A nanobody against a phage distal tail protein

A surface that mixes aromatic rings, charged side chains and exposed backbone poses a problem of balance: a binder must cover the nonpolar patches without leaving buried polar groups unpaired. This site on the phage distal tail protein from Paeniclostridium sordellii was such a surface, with phenylalanines and a tryptophan lying among acidic loop residues. The structures described here, like the binding outcomes, came from computational prediction and were not measured.

Target sequence: MQIHYYLFSMVKPFEVYFKDRNLRFKCVLNGNSDQPSLRQIRGRLQLSFIGYNIENEVIETITNGVSSKTINGEGNTKVPVVLEITPTIDMIDLKITGLSEDPIIVKNLKGNKTIVINGIEGMVTQDGINKFDDTDMWEFPFLVPGDNLITLSKNTCNIKIKYNPRFI

Starting nanobody (VHH): EVQLAESGGGLVEPGGSLRLSCAASGRISSILFMGWGRQAPGKQRELVATIFSTGNKNYVDSVKGRFTISRDNAKNTVYLQMNSLKPEDTAVYYCNAFYIDDDGEFGLSWGQGTQVTVSS

Co-folded model of the target and the binder:
């Protein structure tokens, strides 16, 4: 009984490296996993994970003072983005275009506090606190292959756009 | 290809309740998150709730305490329980899913939408 609970509480995100293919994956526990009953002590514990490749992460930046940038998305397919926004001043809002079909509006920005919009996990956080309700968006951010023109309604932010290009 | 089928929309009086459901089908290896968006007449479309595969949930402020998102991972189905409905909730509601397909590609799909009308 205790061993089963301990294992589940200790299962945290981890990286898997495939040395002979130079591939690196981040793996997270998938809530859909089939797990053996605790009454079947002789049974095998089965855990299911969602893995995605992080070896080829590309980080694009838009620095303070800049309000637009064209990013040439590597790969041949659309990929999700982790967007990190660090305003240099307090701001009522920031409108971002080019990372989704509709604009993304981020509200209640605090100077030198980073808001993370994670397009892989579907989460918006600041200092680990859920800030989803401070966004007005239809889709989480993504990049398409080729040119992506990113525009900002203000130039007072340092922005990181992180993605993993894919070829299919 | 991945397809999403919404159901549960309809006409309801203010203060009433509806339960939306959406099932994902197709060549899906895993679903990372599912969610609900809406578009009211003359308004920009917006996400209102999302749920990650482990059960972590997000809501916009306008629906907190009234709407509950839930997920049946065995059926690849997401639900939106909408209580204390207001006329301002009138919209077409769209389901989405962010997934990894059988080829290992990320995909994002939206359903066709289901109408919710809150009116006397």
């Amino acid at each position: 009984m205790q061993i089963h609970y301990y294992l589940f509480s200790m299962v945290k995100p981890f990286e898997v490296y495939f040395k002979d293919r130079n591939l690196r994956f981040k793996c997270v526990l998938n809530g859909n996993s089939d797990q053996p009953s605790l009454r079947q002590i002789r049974g095998r514990l089965q855990l299911s994970f969602i893995g995605y490749n992080i070896e080829n992460e590309v980080i694009e930046t838009i620095t303070n003072g800049v309000s637009s940038k064209t990013i040439n998305g590597e790969g041949n397919t659309k990929v999700p983005v982790v967007l990190e926004i660090t305003p240099t001043i307090d701001m009522i809002d920031l409108k971002i275009t080019g990372l989704s079909e509709d604009p993304i509006i981020v509200k209640n920005l605090k100077g030198n506090k980073t808001i993370v919009i994670n397009g892989i996990e579907g989460m918006v956080t600041q200092d680990g606190i859920n800030k989803f309700d401070d966004t007005d968006m239809w889709e989480f951010p993504f990049l398409v292959p080729g040119d992506n023109l990113i525009t900002l309604s203000k130039n007072t932010c340092n922005i990181k756009i992180k993605y993993n290009p894919r070829f299919i | 290809e991945v397809q999403l089928a919404e159901s549960g929309g309809g006409l309801v009086e203010p203060g009433g309740s509806l339960r939306l459901s959406c099932a994902a089908s197709g060549r899906i290896s895993s679903i990372l998150f599912m969610g609900w968006g809406r578009q009211a007449p003359g308004k920009q479309r917006e996400l209102v709730a999302t749920i990650f595969s482990t059960g972590n949930k997000n809501y916009v402020d306008s629906v907190k305490g009234r709407f509950t998102i839930s997920r049946d991972n065995a059926k690849n189905t997401v639900y939106l329980q909408m209580n204390s409905l207001k006329p301002e909730d009138t919209a077409v509601y769209y389901c989405n899913a962010f997934y990894i397909d059988d080829d290992g590609e990320f995909g994002l799909s939206w359903g066709q939408g289901t109408q919710v009308t809150v009116s006397s």

Residues are numbered sequentially along each chain, without an antibody numbering scheme. At the start, the binder's framework lay against target Phe132, Trp138 and Phe140, its CDR1 and CDR2 loops met the stretch around target Glu121, and CDR3 reached target Pro80, Arg166 and Ile168. Each candidate was made from, and compared with, the parent sequence, meaning the best design up to that point.

The first candidate, E105D in CDR3, was computed to be unfavorable and was set aside. Aspartate retained the charge of glutamate on a side chain one methylene shorter. Both residues rested against target Ile168, so the contacts did not explain the difference.

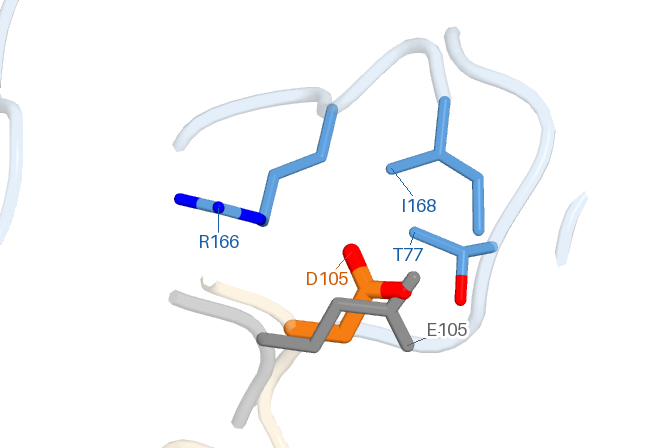
E105D is shown near target Thr77, Arg166 and Ile168, with the old side chain gray, the new one orange and target residues blue. The close-ups each come from a single predicted structure, whose polar contacts are dashed; a bond that most other predictions lack is treated as absent in the text.

N58W, in CDR2, was computed to be strongly unfavorable. Binder Asn58 had hydrogen-bonded to target Asn130 and the backbone of Gly122 while lying against Phe132. With tryptophan, no reliable complex was predicted. The bulky indole probably could neither fit this space nor reproduce the amide's bonds.

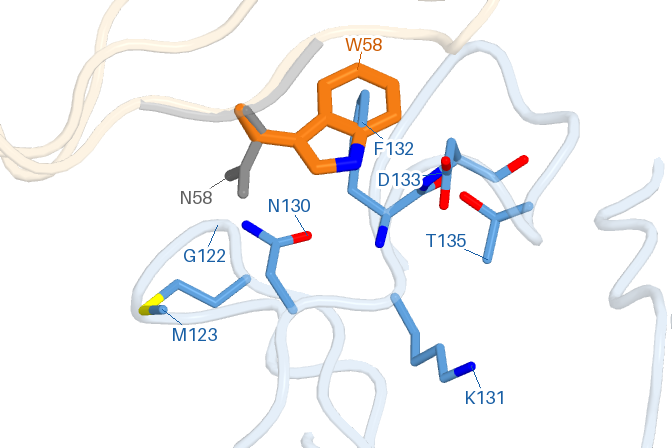
N58W is overlaid on the parent pose, near target Gly122, Asn130 and Phe132.

For T50M, also in CDR2, the computed effect was strongly unfavorable. The short binder Thr50 had sat against target Phe132, whereas the methionine candidate could not be placed with confidence. A longer side chain may have crowded the target's ring.

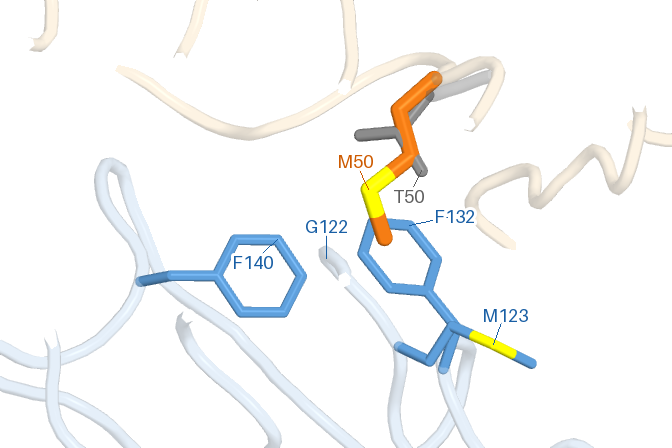
T50M is overlaid on the parent pose, with target Gly122, Met123, Phe132 and Phe140.

S29F/E105D, spanning CDR1 and CDR3, was computed to be unfavorable. Binder Ser29 had lacked a steady partner, and the new phenylalanine only grazed target Asn30. Binder Asp105 again met target Ile168. The added ring evidently did not make up for a mutation already unfavorable alone.

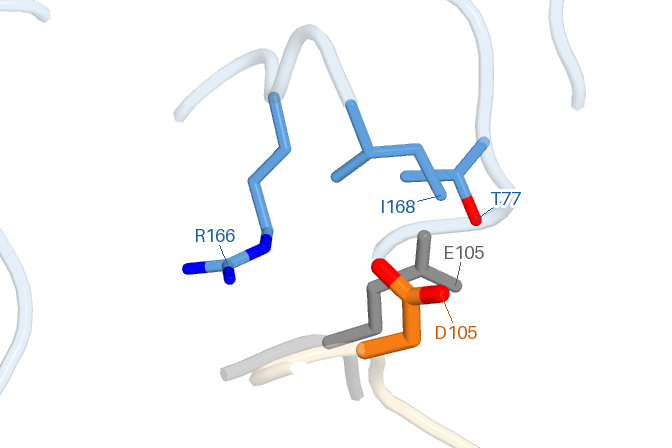
E105D appears with target Thr77, Arg166 and Ile168.

The computed effect of I100V, in CDR3, was unfavorable. Binder Ile100 had made only light contact with target Ile50 and Gly51, and valine had no steady partner. With one carbon fewer, the side chain may have fallen just short of this nonpolar patch.

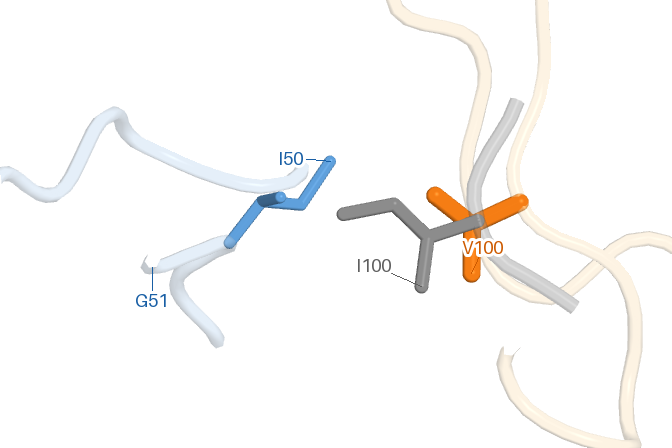
I100V is shown near target Ile50 and Gly51.

S29F/D102I, in CDR1 and CDR3, gave an unfavorable computed result. Binder Phe29 now lay against target Asn30, Phe49 and Ile50, and binder Ile100 also settled onto target Ile50. Binder position 102 had no lasting contact before or after. Exposing a hydrophobic group there may have carried a cost, but the contacts alone gave no explanation.

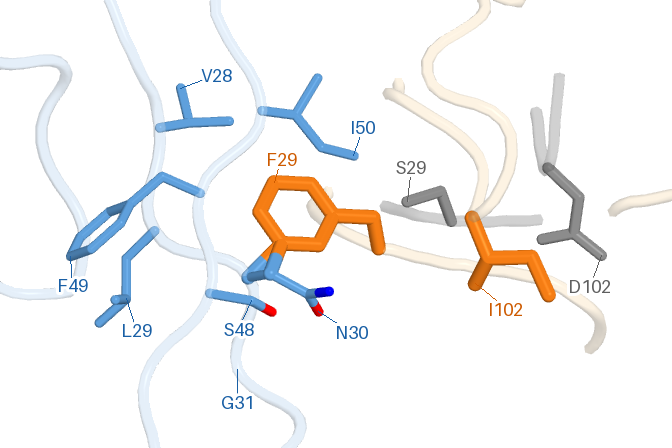
S29F/D102I is shown with target residues including Asn30, Phe49 and Ile50.

T50S/F52L, within CDR2, was computed to be strongly unfavorable, leaving the starting design as the parent sequence. Binder Thr50 had contacted target Phe132, and binder Phe52 had covered target Glu121. Shrinking both left no dependable pose, plausibly through lost packing, although their separate effects were unknown.

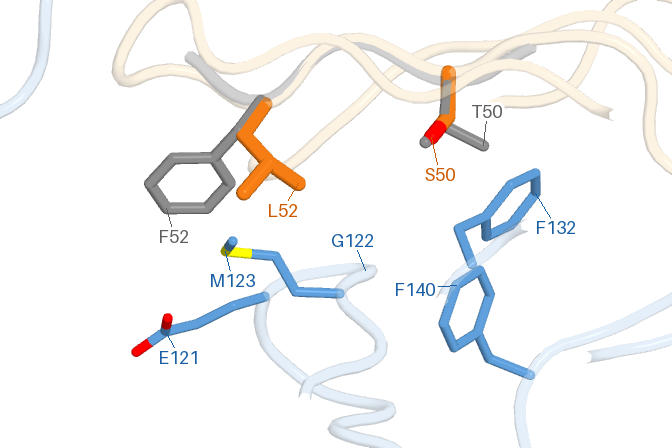
T50S/F52L is overlaid on the parent pose, near target Glu121, Phe132 and Phe140.

The CDR1 pair S29F/F33Y was computed to be strongly favorable and became the parent sequence. Binder Phe29 only brushed target Phe49. Binder Phe33 had touched target Ile120, Glu121, Gly122 and Phe140, whereas tyrosine kept only Phe140. Elsewhere, binder Leu32 gained target Pro80, binder Phe52 gained target Ile120, and binder Thr54 bonded to the target Glu121 backbone, while binder Asn58 lost its bond to target Asn130. The loops appeared to have reseated, though this candidate alone could not apportion the credit.

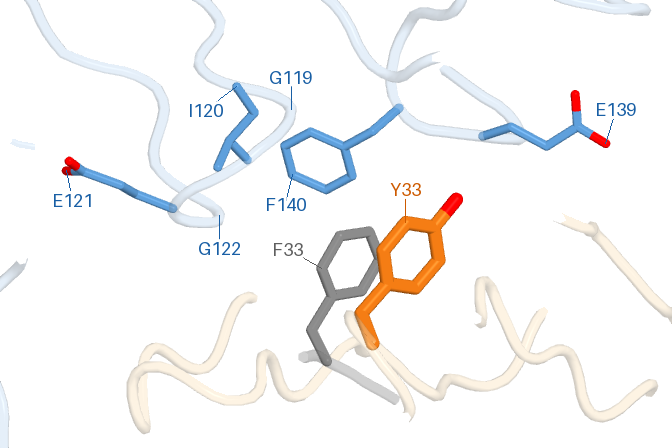
F33Y is shown with target Gly119 through Gly122, Glu139 and Phe140.

Y33R/E105D was computed to be strongly unfavorable. Binder Arg33 scarcely reached target Phe140, and binder Asp105 exchanged target Ile168 for a glancing contact with Thr77. Binder Leu32 left target Pro80, and binder Trp110 lost a hydrogen bond to target Glu139. A flexible cation was probably a poor substitute for the ring, but E105D may have contributed.

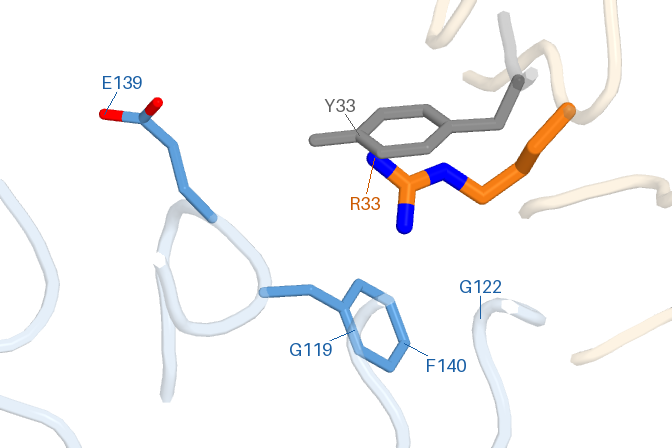
Y33R appears with target Gly119, Gly122, Glu139 and Phe140.

K57I, in CDR2, was computed to be favorable and was carried forward. Neither lysine nor isoleucine made a steady contact with the target, so the interface offered no direct explanation. The beta-branched residue might have steadied the backbone beside binder Asn58.

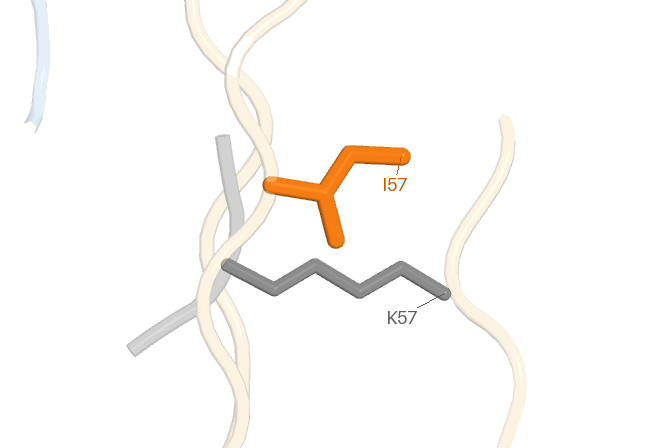
K57I is shown with no target residue close enough to draw.

The computed outcome of L108E, in CDR3, was strongly unfavorable. Binder Leu108 had rested against target Glu139, and the glutamate candidate had no trustworthy predicted placement. Repulsion between neighboring carboxylates was the likely cause.

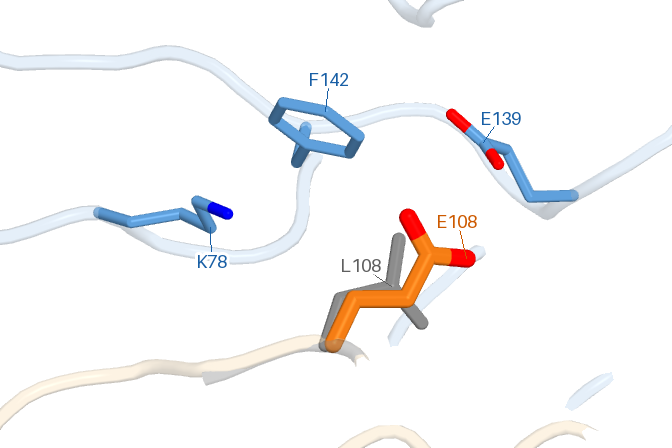
L108E is overlaid on the parent pose, near target Lys78, Glu139 and Phe142.

The reversion Y33F was computed to be strongly unfavorable. In the current parent sequence, binder Tyr33 both lay against target Phe140 and hydrogen-bonded to its backbone, whereas phenylalanine held no steady contact. Binder Leu32 and Phe98 lost target Pro80 and Lys78, respectively, although binder Leu47 gained target Met137. Because only a hydroxyl had been removed, this comparison isolated its value, probably as an anchor for the surrounding interface.

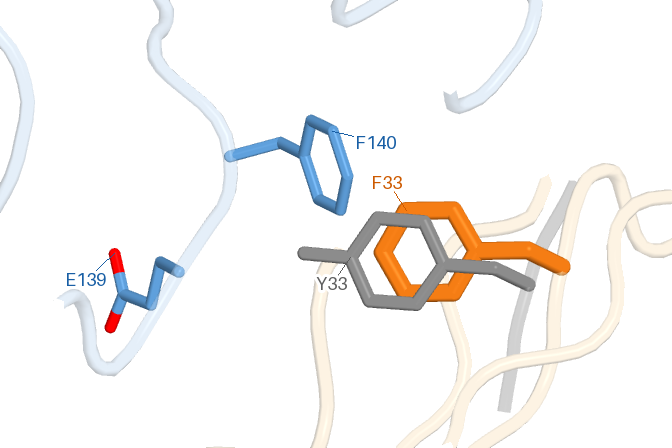
Y33F is shown beside target Glu139 and Phe140.

G26V, in CDR1, was computed to be about neutral and was not retained. Neither residue engaged the target, and binder Ile100 lost its packing against target Ile50 without an evident net cost.

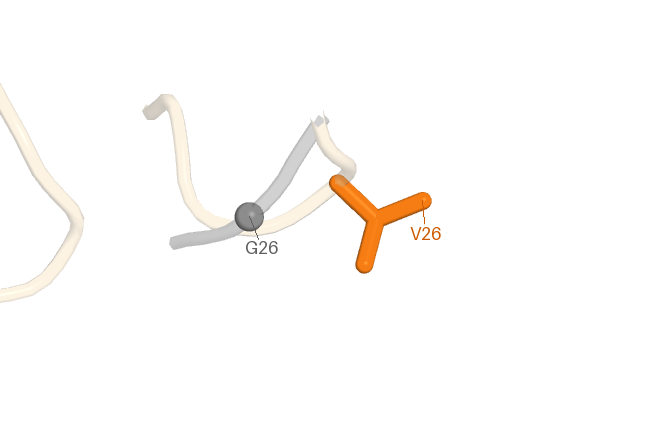
G26V is shown with the parent overlaid on the candidate's pose and no target residue close enough to draw.

The CDR3 pair I100E/L108A was computed to be favorable and entered the parent sequence. Binder Glu100 traded the isoleucine's contact with target Ile50 for packing against Tyr52 and a salt bridge to Arg166. Binder Ala108 only skimmed target Lys78 and Glu139, where leucine had pressed on Glu139, and binder Phe106 gained a backbone hydrogen bond to target Thr77. Charge pairing and a closer seating of the loop were both plausible causes, but neither mutation was tested alone.

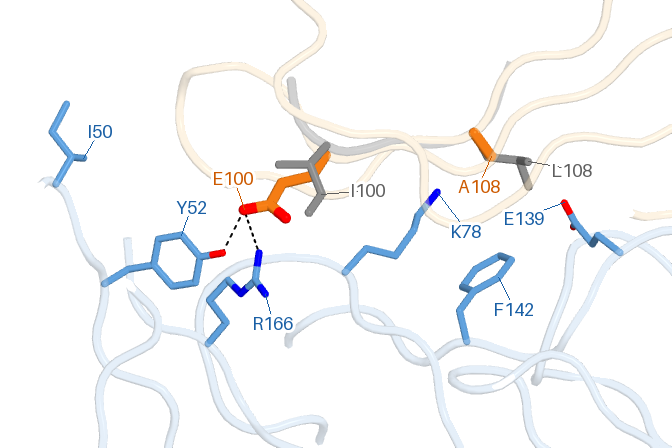
I100E/L108A appears with target residues including Tyr52, Lys78, Glu139 and Arg166.

F98L, at the base of CDR3, was computed to be strongly unfavorable. Binder Phe98 had spanned target Lys78, Pro80 and Phe142. Leucine held none of these contacts, and the bond from binder Phe106 to target Thr77 disappeared. Hydrophobicity alone seemed insufficient without the ring's reach and flat face.

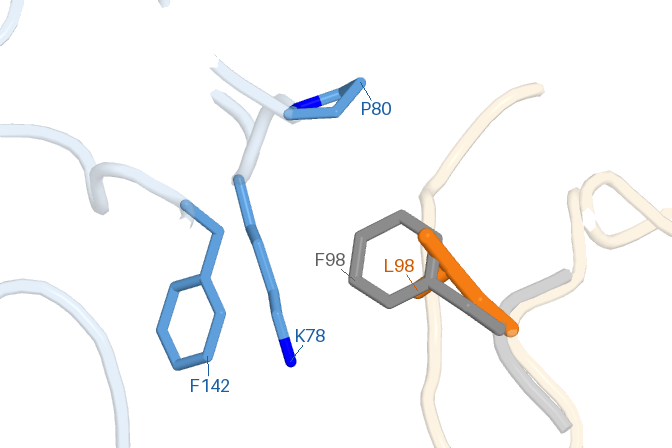
F98L is shown with target Lys78, Pro80 and Phe142.

For F106Y, in CDR3, the computed effect was about neutral, and phenylalanine stayed. Both rings lay against target Lys78, Val79, Pro80 and Arg166. Tyrosine added a hydrogen bond to target Arg166 but lacked the backbone bond to Thr77, changes that may have offset each other.

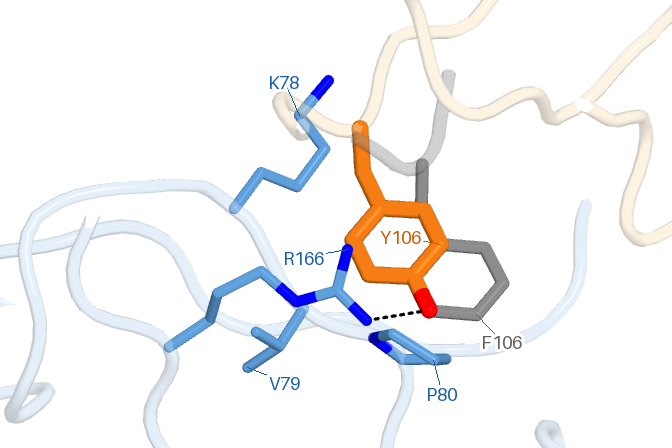
F106Y appears with target Lys78, Val79, Pro80 and Arg166.

Y33Q/N58L was computed to be strongly unfavorable. Binder Gln33 made only slight contact with target Phe140 and lacked the bond to its backbone. Binder Leu58 touched target Phe132 and Phe140 but could not replace the amide's bond to Gly122. Binder Leu32 also lost target Pro80, and binder Phe98 lost target Lys78 and Phe142. Removing both polar anchors probably loosened the interface, in shares that could not be separated.

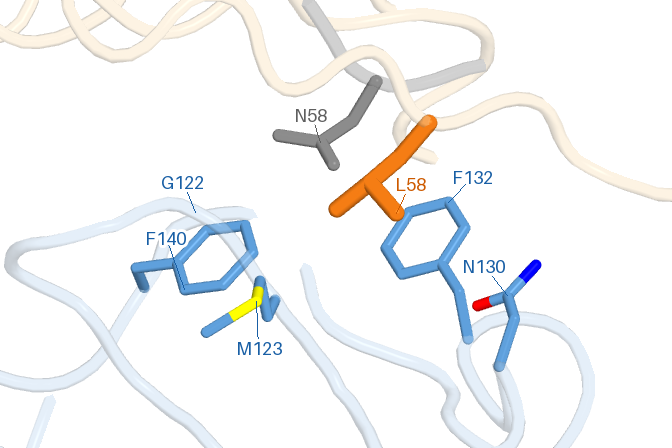
N58L is shown with target residues including Gly122, Phe132 and Phe140.

T54N/Y59Q, in CDR2, was computed to be essentially neutral and was not adopted. Binder Asn54 preserved the bond to the target Glu121 backbone and replaced threonine's packing with a further hydrogen bond to that residue. Binder position 59 remained at the fringe of target Phe132, while binder Asn56 lost target Met123. These small exchanges may have balanced out.

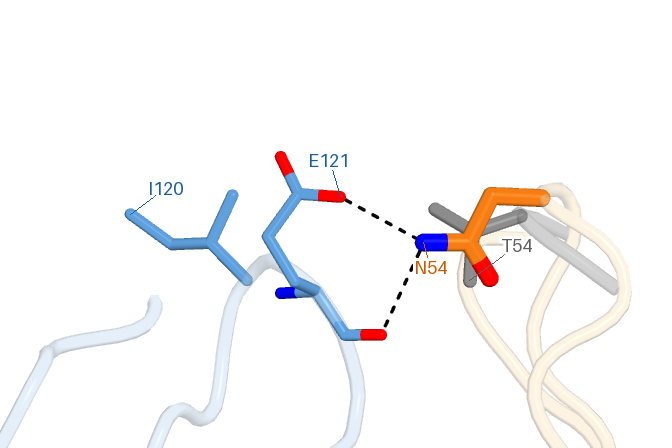
T54N is shown beside target Ile120 and Glu121.

The best design carried S29F/F33Y/K57I/I100E/L108A. It was computed to be strongly favorable relative to the start, and its interface was predicted with confidence.

Final sequence: EVQLAESGGGLVEPGGSLRLSCAASGRIFSILYMGWGRQAPGKQRELVATIFSTGNINYVDSVKGRFTISRDNAKNTVYLQMNSLKPEDTAVYYCNAFYEDDDGEFGASWGQGTQVTVSS

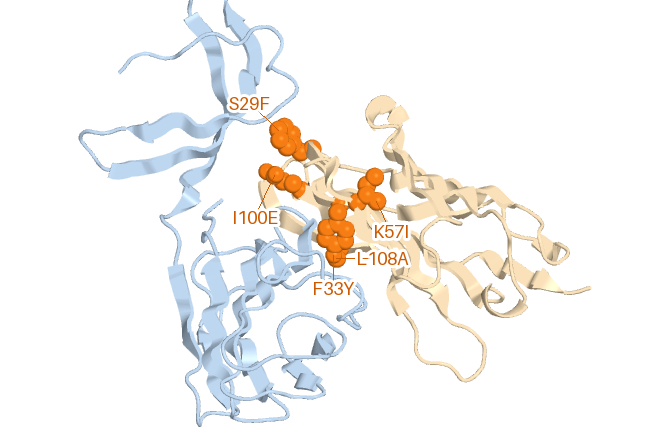
The final complex is shown with the target pale blue, the binder pale orange and side chains that differ from the start as orange spheres.

The predictions favored a binder that combined aromatic packing with hydrogen bonds to the target's backbone. The clearest preferences were binder Tyr33 against target Phe140, the compact amide of binder Asn58 at target Gly122, and binder Phe98 across target Lys78, Pro80 and Phe142. Either phenylalanine or tyrosine served at binder position 106. Binder Glu100 facing target Arg166 was favored together with a small Ala108, and binder Ile57 helped without a steady contact. The separate value of binder Phe29 remained unresolved.

The predictions also favored keeping binder Thr50, Phe52 and Glu105, though Phe52 was changed only in a pair. They disfavored extra bulk at binder positions 50 and 58, a carboxylate at binder position 108 beside target Glu139, and removal of either the binder's Tyr33 hydroxyl or its Phe98 ring.